The target is the capsid cement protein from Proteus.

Target sequence: MAKNYIQAGNTIAIHNTTQHRIKSGQLVFVGKIATVALTDIAIKSVGDGITEGVFLLNKKVGITLKAGTVALVKNNEVVETEGMPAGMVWQDVEASDSAIAVKLNVAMPKQE

Starting binder: SLEMLRREVIARIEEMIREGEFYIFEIQDKVRDLIEALPKEMREEIARIFSEFYDELYDPGMTVEEMKEVLSRMKEVLEAV

Here is the predicted structure of the unmutated complex.
Amino acid sequence: MAKNYIQAGNTIAIHNTTQHRIKSGQLVFVGKIATVALTDIAIKSVGDGITEGVFLLNKKVGITLKAGTVALVKNNEVVETEGMPAGMVWQDVEASDSAIAVKLNVAMPKQE
Amino acid sequence: SLEMLRREVIARIEEMIREGEFYIFEIQDKVRDLIEALPKEMREEIARIFSEFYDELYDPGMTVEEMKEVLSRMKEVLEAV
């Protein structure tokens, strides 16, 4: 194992600093890293989030997205603009769809 | 059914208000299921209304009492749907 190895990197600690509980399966950002919470996380508590894989996320109704484009997230919903990049849209979705598959932390464009 | 989904979301909101413990993501999931049960022509407008509630609920400056107020307004909308 390389001497600079730390961990596999498929999980990261989530510190819940919000006024609401985090639910298992909820998308949570740790800095700019998109994660899905593995367990419920109480207020002022620490839990684990997974940073890899394809997850079904909520999508704002009314937008169309193509596979291979960036998935932007605001308020735990994939949106067209003004969101944080969570990963890559995994499949085409139509305006009427309320859910979308996203591969976390893959091929994210630079955000300034 | 739409009626069953509506009752389920409202009951969960009432529980959160009563207990002062909020799972905003869970409400989003339940409302998503409810919207999918609506006629297609209604979905976009109802989703837009709830998107505005989520802007409030996810605001880091919200107090517990302010969150309860938003949840109460969400309940009123759900009763009208």

All structures and binding effects described here are computed predictions, not measurements.

The first trial is p.Arg12Lys, in binder helix 1, where the arginine has no consistent contact with the target. Predicted affinity shows no real departure from the start, which remains the incumbent. The lysine finds no partner either, so a neutral result makes sense, despite some reshuffling around target Arg21 and Lys23.

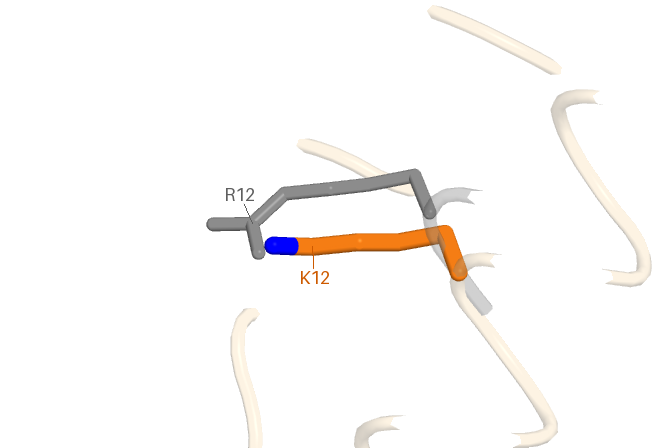
The p.Arg12Lys site, with the old side chain gray and the new one orange; target residues, blue in close-ups, are too distant to appear. In every panel, a dashed line is a polar contact in that particular model; some don't hold up in repeat predictions, and the text doesn't count them.

Next comes p.Glu21Arg + p.Asp55Thr. Binder loop residue Glu21 forms a salt bridge with target Arg21, while Asp55 in helix 3 pairs with target Lys74 and hydrogen-bonds to target Asn75. Together, the replacements are a predicted setback, and the binder cannot be placed reliably. Removing acids that face basic residues is a plausible cause, though either change could be responsible.

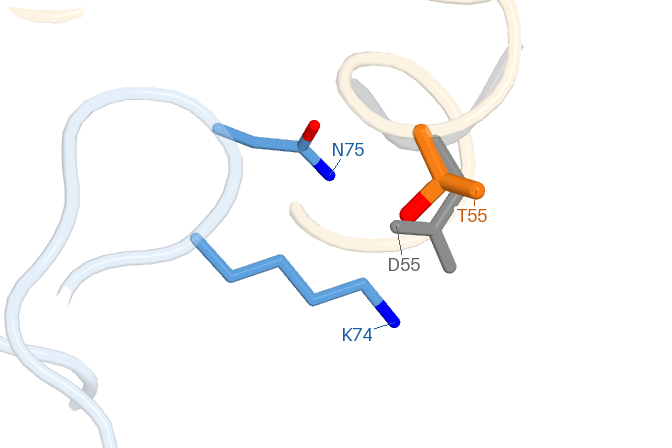
p.Asp55Thr overlaid on the earlier pose, beside target Lys74 and Asn75.

In p.Tyr54Pro + p.Met67Ser, the helix 3 tyrosine being replaced rests against target Glu77, and the helix 4 methionine against target His20. This combination hurts modelled binding. No dependable pose emerges; proline probably disturbs the helix, and serine offers less packing surface than methionine.

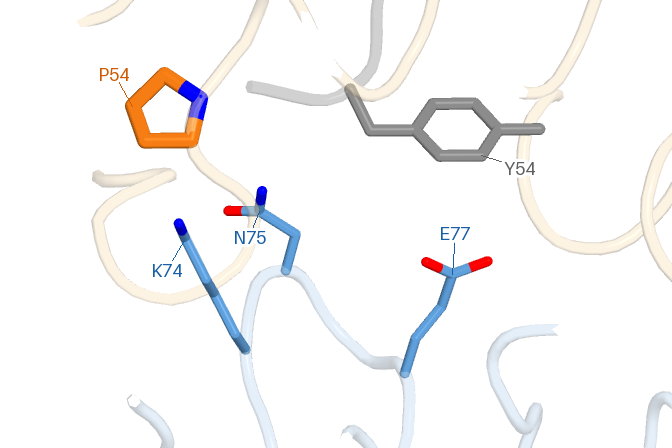
p.Tyr54Pro overlaid on the earlier pose, near target Lys74, Asn75 and Glu77.

Now take p.Phe22Trp + p.Tyr58Asn. Binder loop residue Phe22 shares a backbone hydrogen bond with target Arg21, and Tyr58 in helix 3 lies against target His20 and Asn75. The variant is predicted to underperform the incumbent. Its placement is uncertain, but losing the tyrosine ring or crowding the loop could explain the decline.

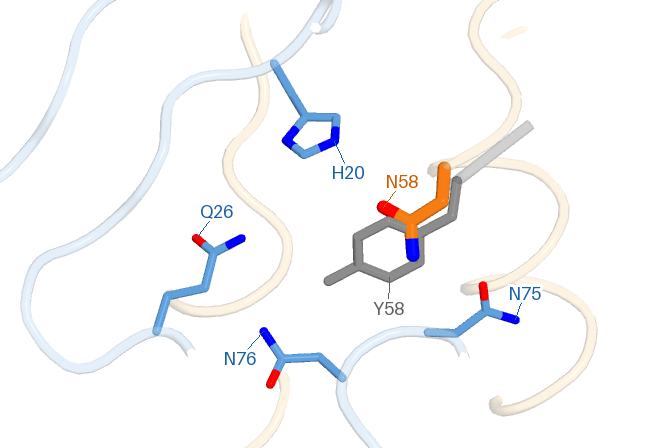
p.Tyr58Asn overlaid on the earlier pose, with target His20, Gln26, Asn75 and Asn76.

The replacement p.Phe25Glu changes a helix 2 residue that touches target Lys23, Gly25, Gln26 and Asn76. Its computed affinity exceeds the incumbent's, so it is carried forward. Glu25 packs only against target Gln26, while binder Glu21 loses its salt bridge and binder Tyr54 leaves target Glu77. These contacts do not explain the gain, though an acid may suit this polar patch near a lysine better than a hydrophobic ring does.

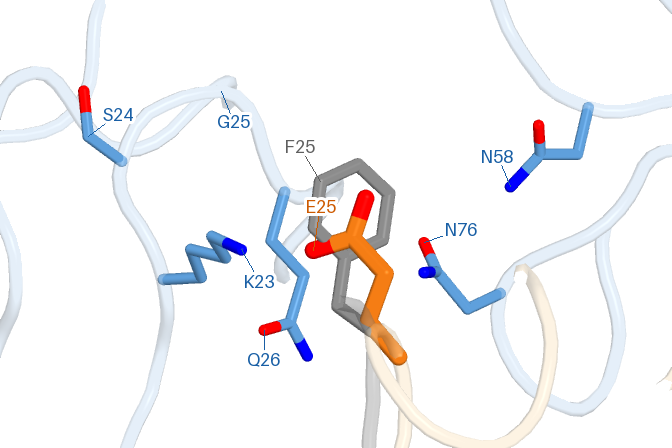
p.Phe25Glu among target Lys23, Gly25, Gln26 and Asn76.

With p.Glu25Asp + p.Val64Ser, the acid against target Gln26 is shortened, and a helix 4 valine that grazes target Gln19 becomes polar. Relative to the incumbent, the predicted interaction is much weaker. There is no trustworthy pose to interpret, and the effects of the two replacements cannot be separated.

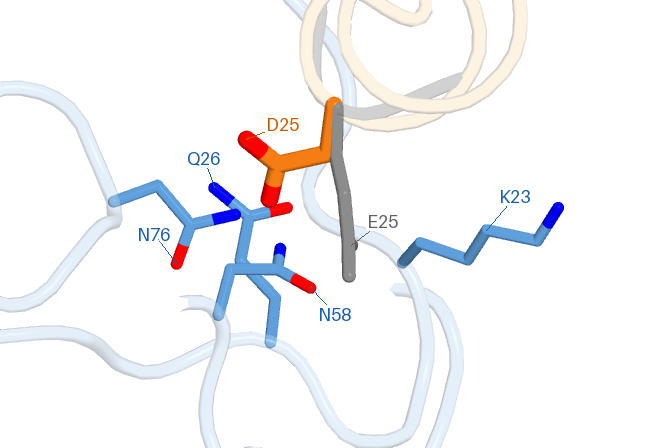
p.Glu25Asp overlaid on the earlier pose, with target Lys23, Gln26, Asn58 and Asn76.

The trial p.Glu25Asp + p.Tyr58His combines the same shortening with a change to the ring lying on target His20 and Asn75. Predicted affinity declines steeply, leaving the binding mode unresolved. Histidine may fill the tyrosine's space poorly, but the aspartate could also contribute.

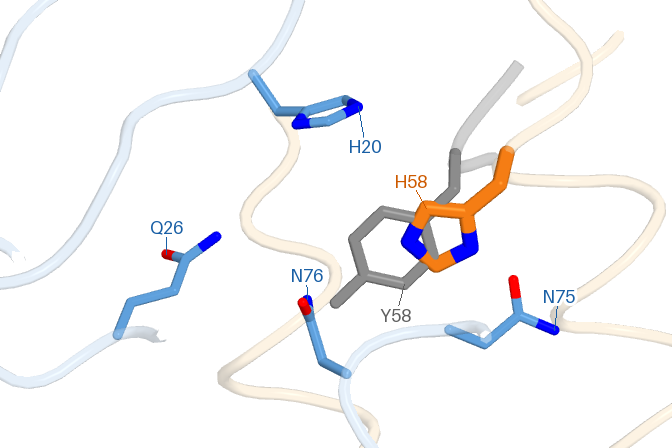
p.Tyr58His near target His20, Gln26, Asn75 and Asn76.

On its own, p.Glu25Asn exchanges the acid touching target Gln26 for a shorter, neutral amide. It is a setback for modelled binding, with no convincing pose. A preference for negative charge here would fit, although length changes too.

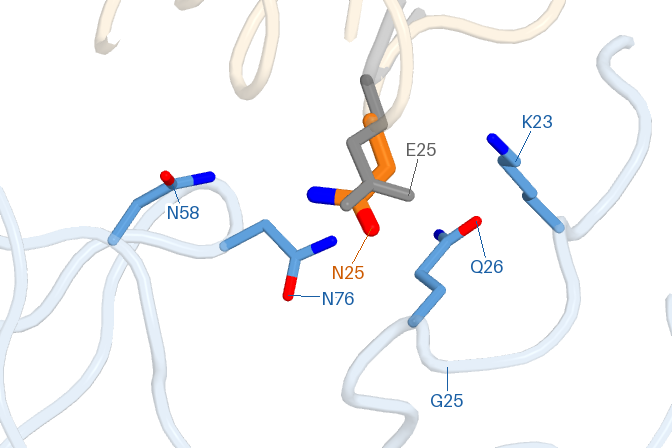
p.Glu25Asn with target Lys23, Gln26, Asn58 and Asn76.

In p.Glu25Asp + p.Arg32Ser, the acid beside target Gln26 changes along with a helix 2 arginine that lies against target Asn58 and Ser98 and pairs with target Glu77. This badly hurts predicted binding. The pose is again uncertain. Serine cannot reproduce arginine's reach or charge, which may account for some of the loss.

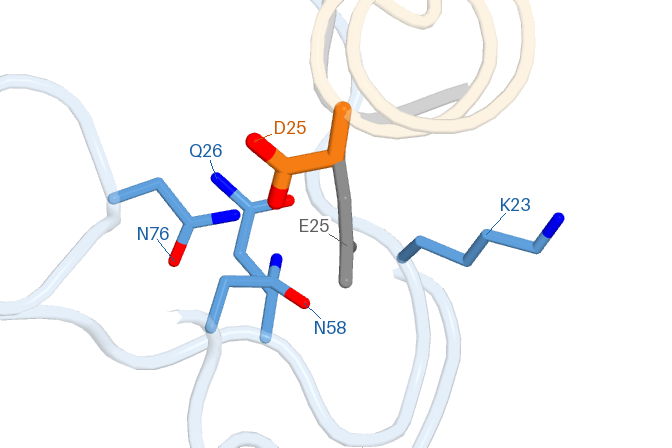
p.Glu25Asp superimposed on the earlier pose, near target Lys23, Gln26, Asn58 and Asn76.

Also in helix 2, p.Asp29Ala trims a side chain that only brushes target Asn58. The variant roughly matches the incumbent in computed binding and is not kept. Alanine makes no lasting contact, suggesting that the original touch contributes little.

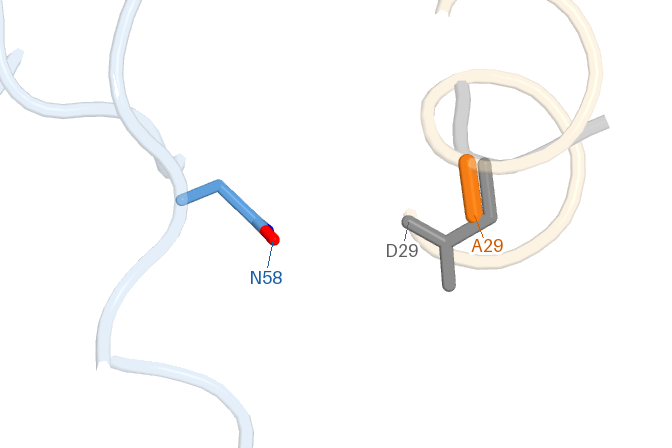
p.Asp29Ala beside target Asn58.

Farther along that helix, p.Glu36Leu replaces an acid in marginal contact with target Ser98. Its predicted affinity far exceeds the incumbent's, and it joins Glu25 in the design. Leu36 settles against target Val61 and Ser96. Binder Arg32 and Ile35 now reach that valine too, and binder Ser51 gains a hydrogen bond to target Lys60. The likely benefit is a nonpolar cluster that shields the valine from water, a job poorly suited to glutamate.

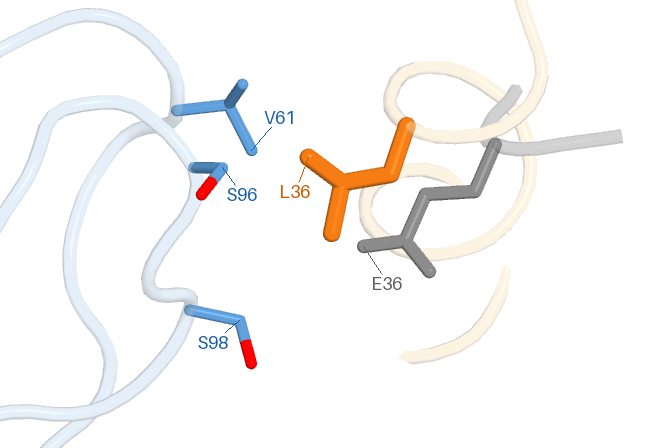
p.Glu36Leu with target Val61, Ser96 and Ser98.

The pair p.Glu44Lys + p.Arg48Glu reverses two charges in helix 3, at positions with no persistent target contact in the incumbent. The modelled interaction becomes stronger, and both replacements are kept. Lys44 skims target Gly62, Glu48 forms a salt bridge with target Lys60, and binder Ala47 packs against that same lysine. Better charge matching may help, but this trial cannot assign the gain to either replacement.

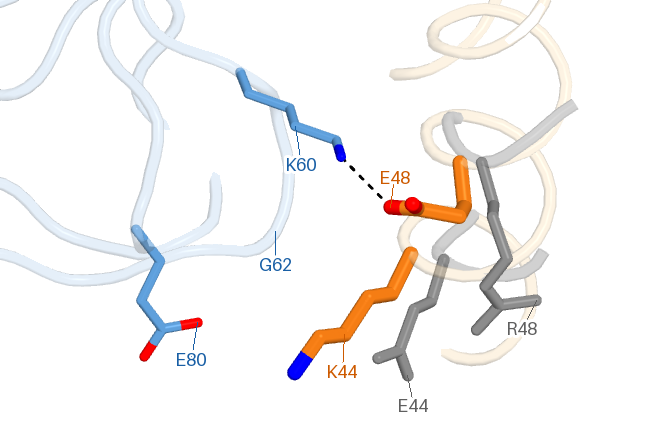
p.Glu44Lys + p.Arg48Glu near target Lys60, Gly62 and Glu80.

Next, p.Tyr54Pro is tried alone, with the tyrosine now lying against target Asn75. Predicted affinity falls far below the incumbent's. Proline still touches that asparagine, but binder Ala47, Glu48 and Ser51 all lose their contacts with target Lys60. Since proline lacks the amide hydrogen needed for helical hydrogen bonding, distortion of helix 3 is a reasonable explanation.

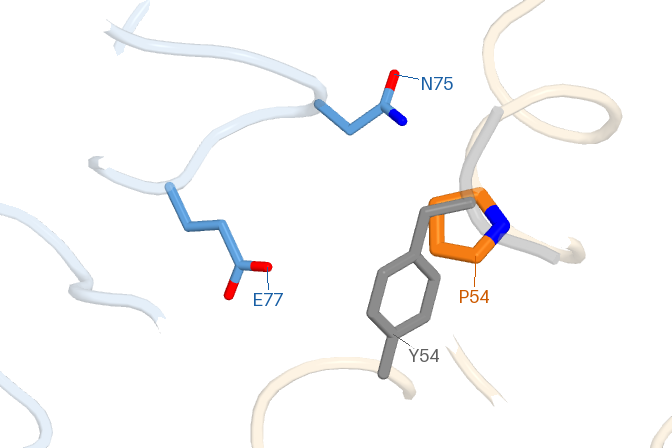
p.Tyr54Pro beside target Asn75 and Glu77.

The replacement p.Ser51Glu alters the helix 3 serine that hydrogen-bonds to target Lys60. It is a predicted setback, even though the glutamate packs against the lysine and forms a salt bridge with it. The contacts do not account for this; perhaps a larger acid is costly to accommodate so near binder Glu48.

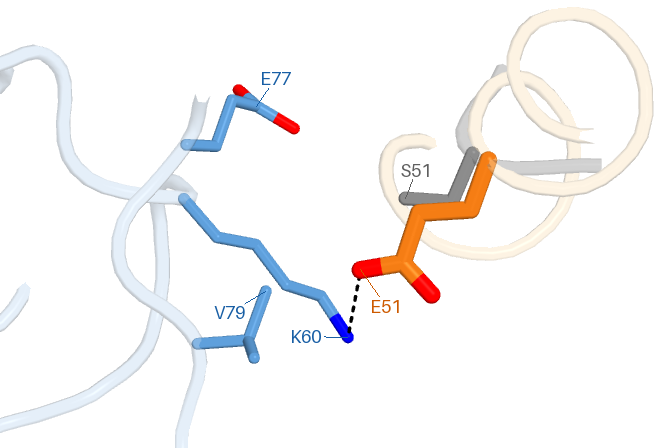
p.Ser51Glu with target Lys60, Glu77 and Val79.

In p.Tyr23Asp + p.Glu25Asp, the original loop tyrosine hydrogen-bonds to target Arg21 and rests on both it and target Lys23, which binder Glu25 now touches as well. The pair helps computed binding and gives the new incumbent. Both aspartates pack against target Lys23 and form salt bridges with it, and Asp25 hydrogen-bonds to target Asn58 and Asn76. This network seems to outweigh the salt bridges lost by binder Glu21 and Glu26. Asp25 also appears in the earlier variants with steep predicted losses, so either its companions there cause the damage or its value depends on the surrounding sequence.

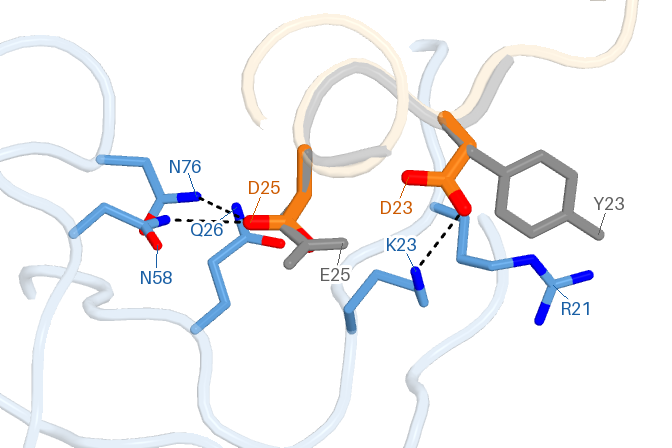
p.Tyr23Asp + p.Glu25Asp among target Arg21, Lys23, Gln26, Asn58 and Asn76.

The trial p.Asp23Asn + p.Met67Ala neutralizes the loop acid paired with target Lys23 and shortens a helix 4 residue lightly touching target Gln19 and His20. The variant is expected to underperform the incumbent by a wide margin. Neither new residue holds a contact. Binder Phe22 and Ile24 stop packing against target His20, and Phe22 trades its backbone hydrogen bond with target Arg21 for one with that histidine. Losing the charge may unseat the loop, although the methionine could matter too.

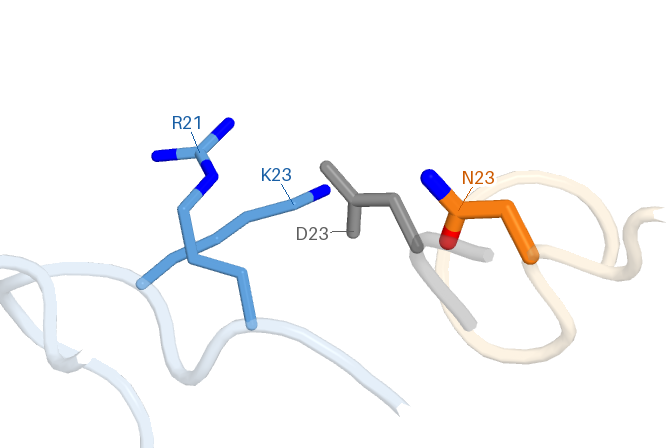
p.Asp23Asn near target Arg21 and Lys23.

With p.Glu48Arg, the helix 3 acid paired with target Lys60 reverts to arginine. Predicted affinity about equals the incumbent's, so Glu48 stays. Arginine merely grazes the lysine, which implies that the salt bridge is dispensable here and that binder Lys44 may matter more than its faint contact suggests.

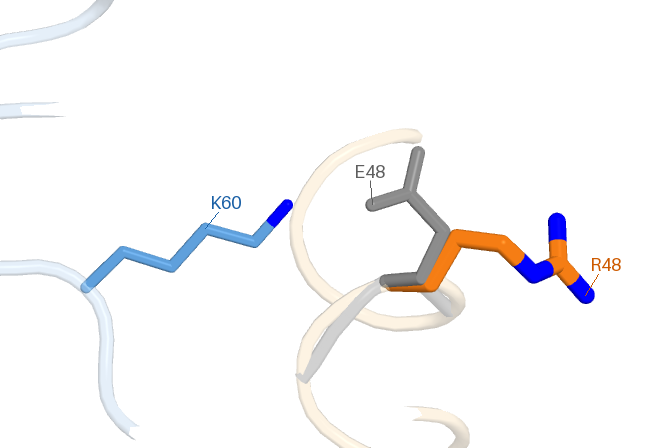
p.Glu48Arg beside target Lys60.

The best design overall carries p.Tyr23Asp + p.Phe25Asp + p.Glu36Leu + p.Glu44Lys + p.Arg48Glu. It is predicted to bind far better than the start, and its interface is modelled with confidence.

Final binder: SLEMLRREVIARIEEMIREGEFDIDEIQDKVRDLILALPKEMRKEIAEIFSEFYDELYDPGMTVEEMKEVLSRMKEVLEAV

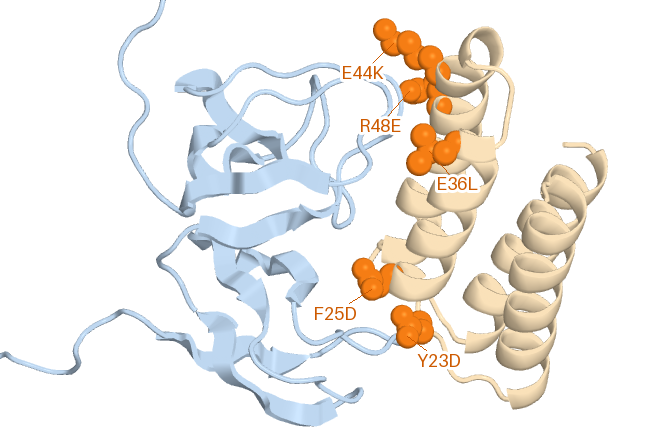
The final complex, with the target pale blue, the binder pale orange and side chains that differ from the start as orange spheres.

For this target, the predictions favor a hydrophobic side chain at binder position 36, where leucine joins Ile35 and Arg32 around target Val61. That is the largest predicted gain traceable to a single replacement. They also favor acids at binder positions 23 and 25, facing target Lys23, with aspartate at 25 supported only alongside Asp23.

The rest of the modelled interface keeps bulky binder residues Phe22, Ile24 and Tyr58 against target His20, and binder Gln28, Tyr54 and Asp55 around target Asn75. Binder Asp55 and Arg32 supply complementary charges for target Lys74 and Glu77, respectively, though neither is tested alone. Near target Lys60, the predictions prefer serine to glutamate at binder position 51 and tolerate either charge at 48 when Lys44 is present. They argue against proline in helix 3, against combinations that strip away interface charges or aromatic packing, and against assuming that an added salt bridge raises predicted affinity.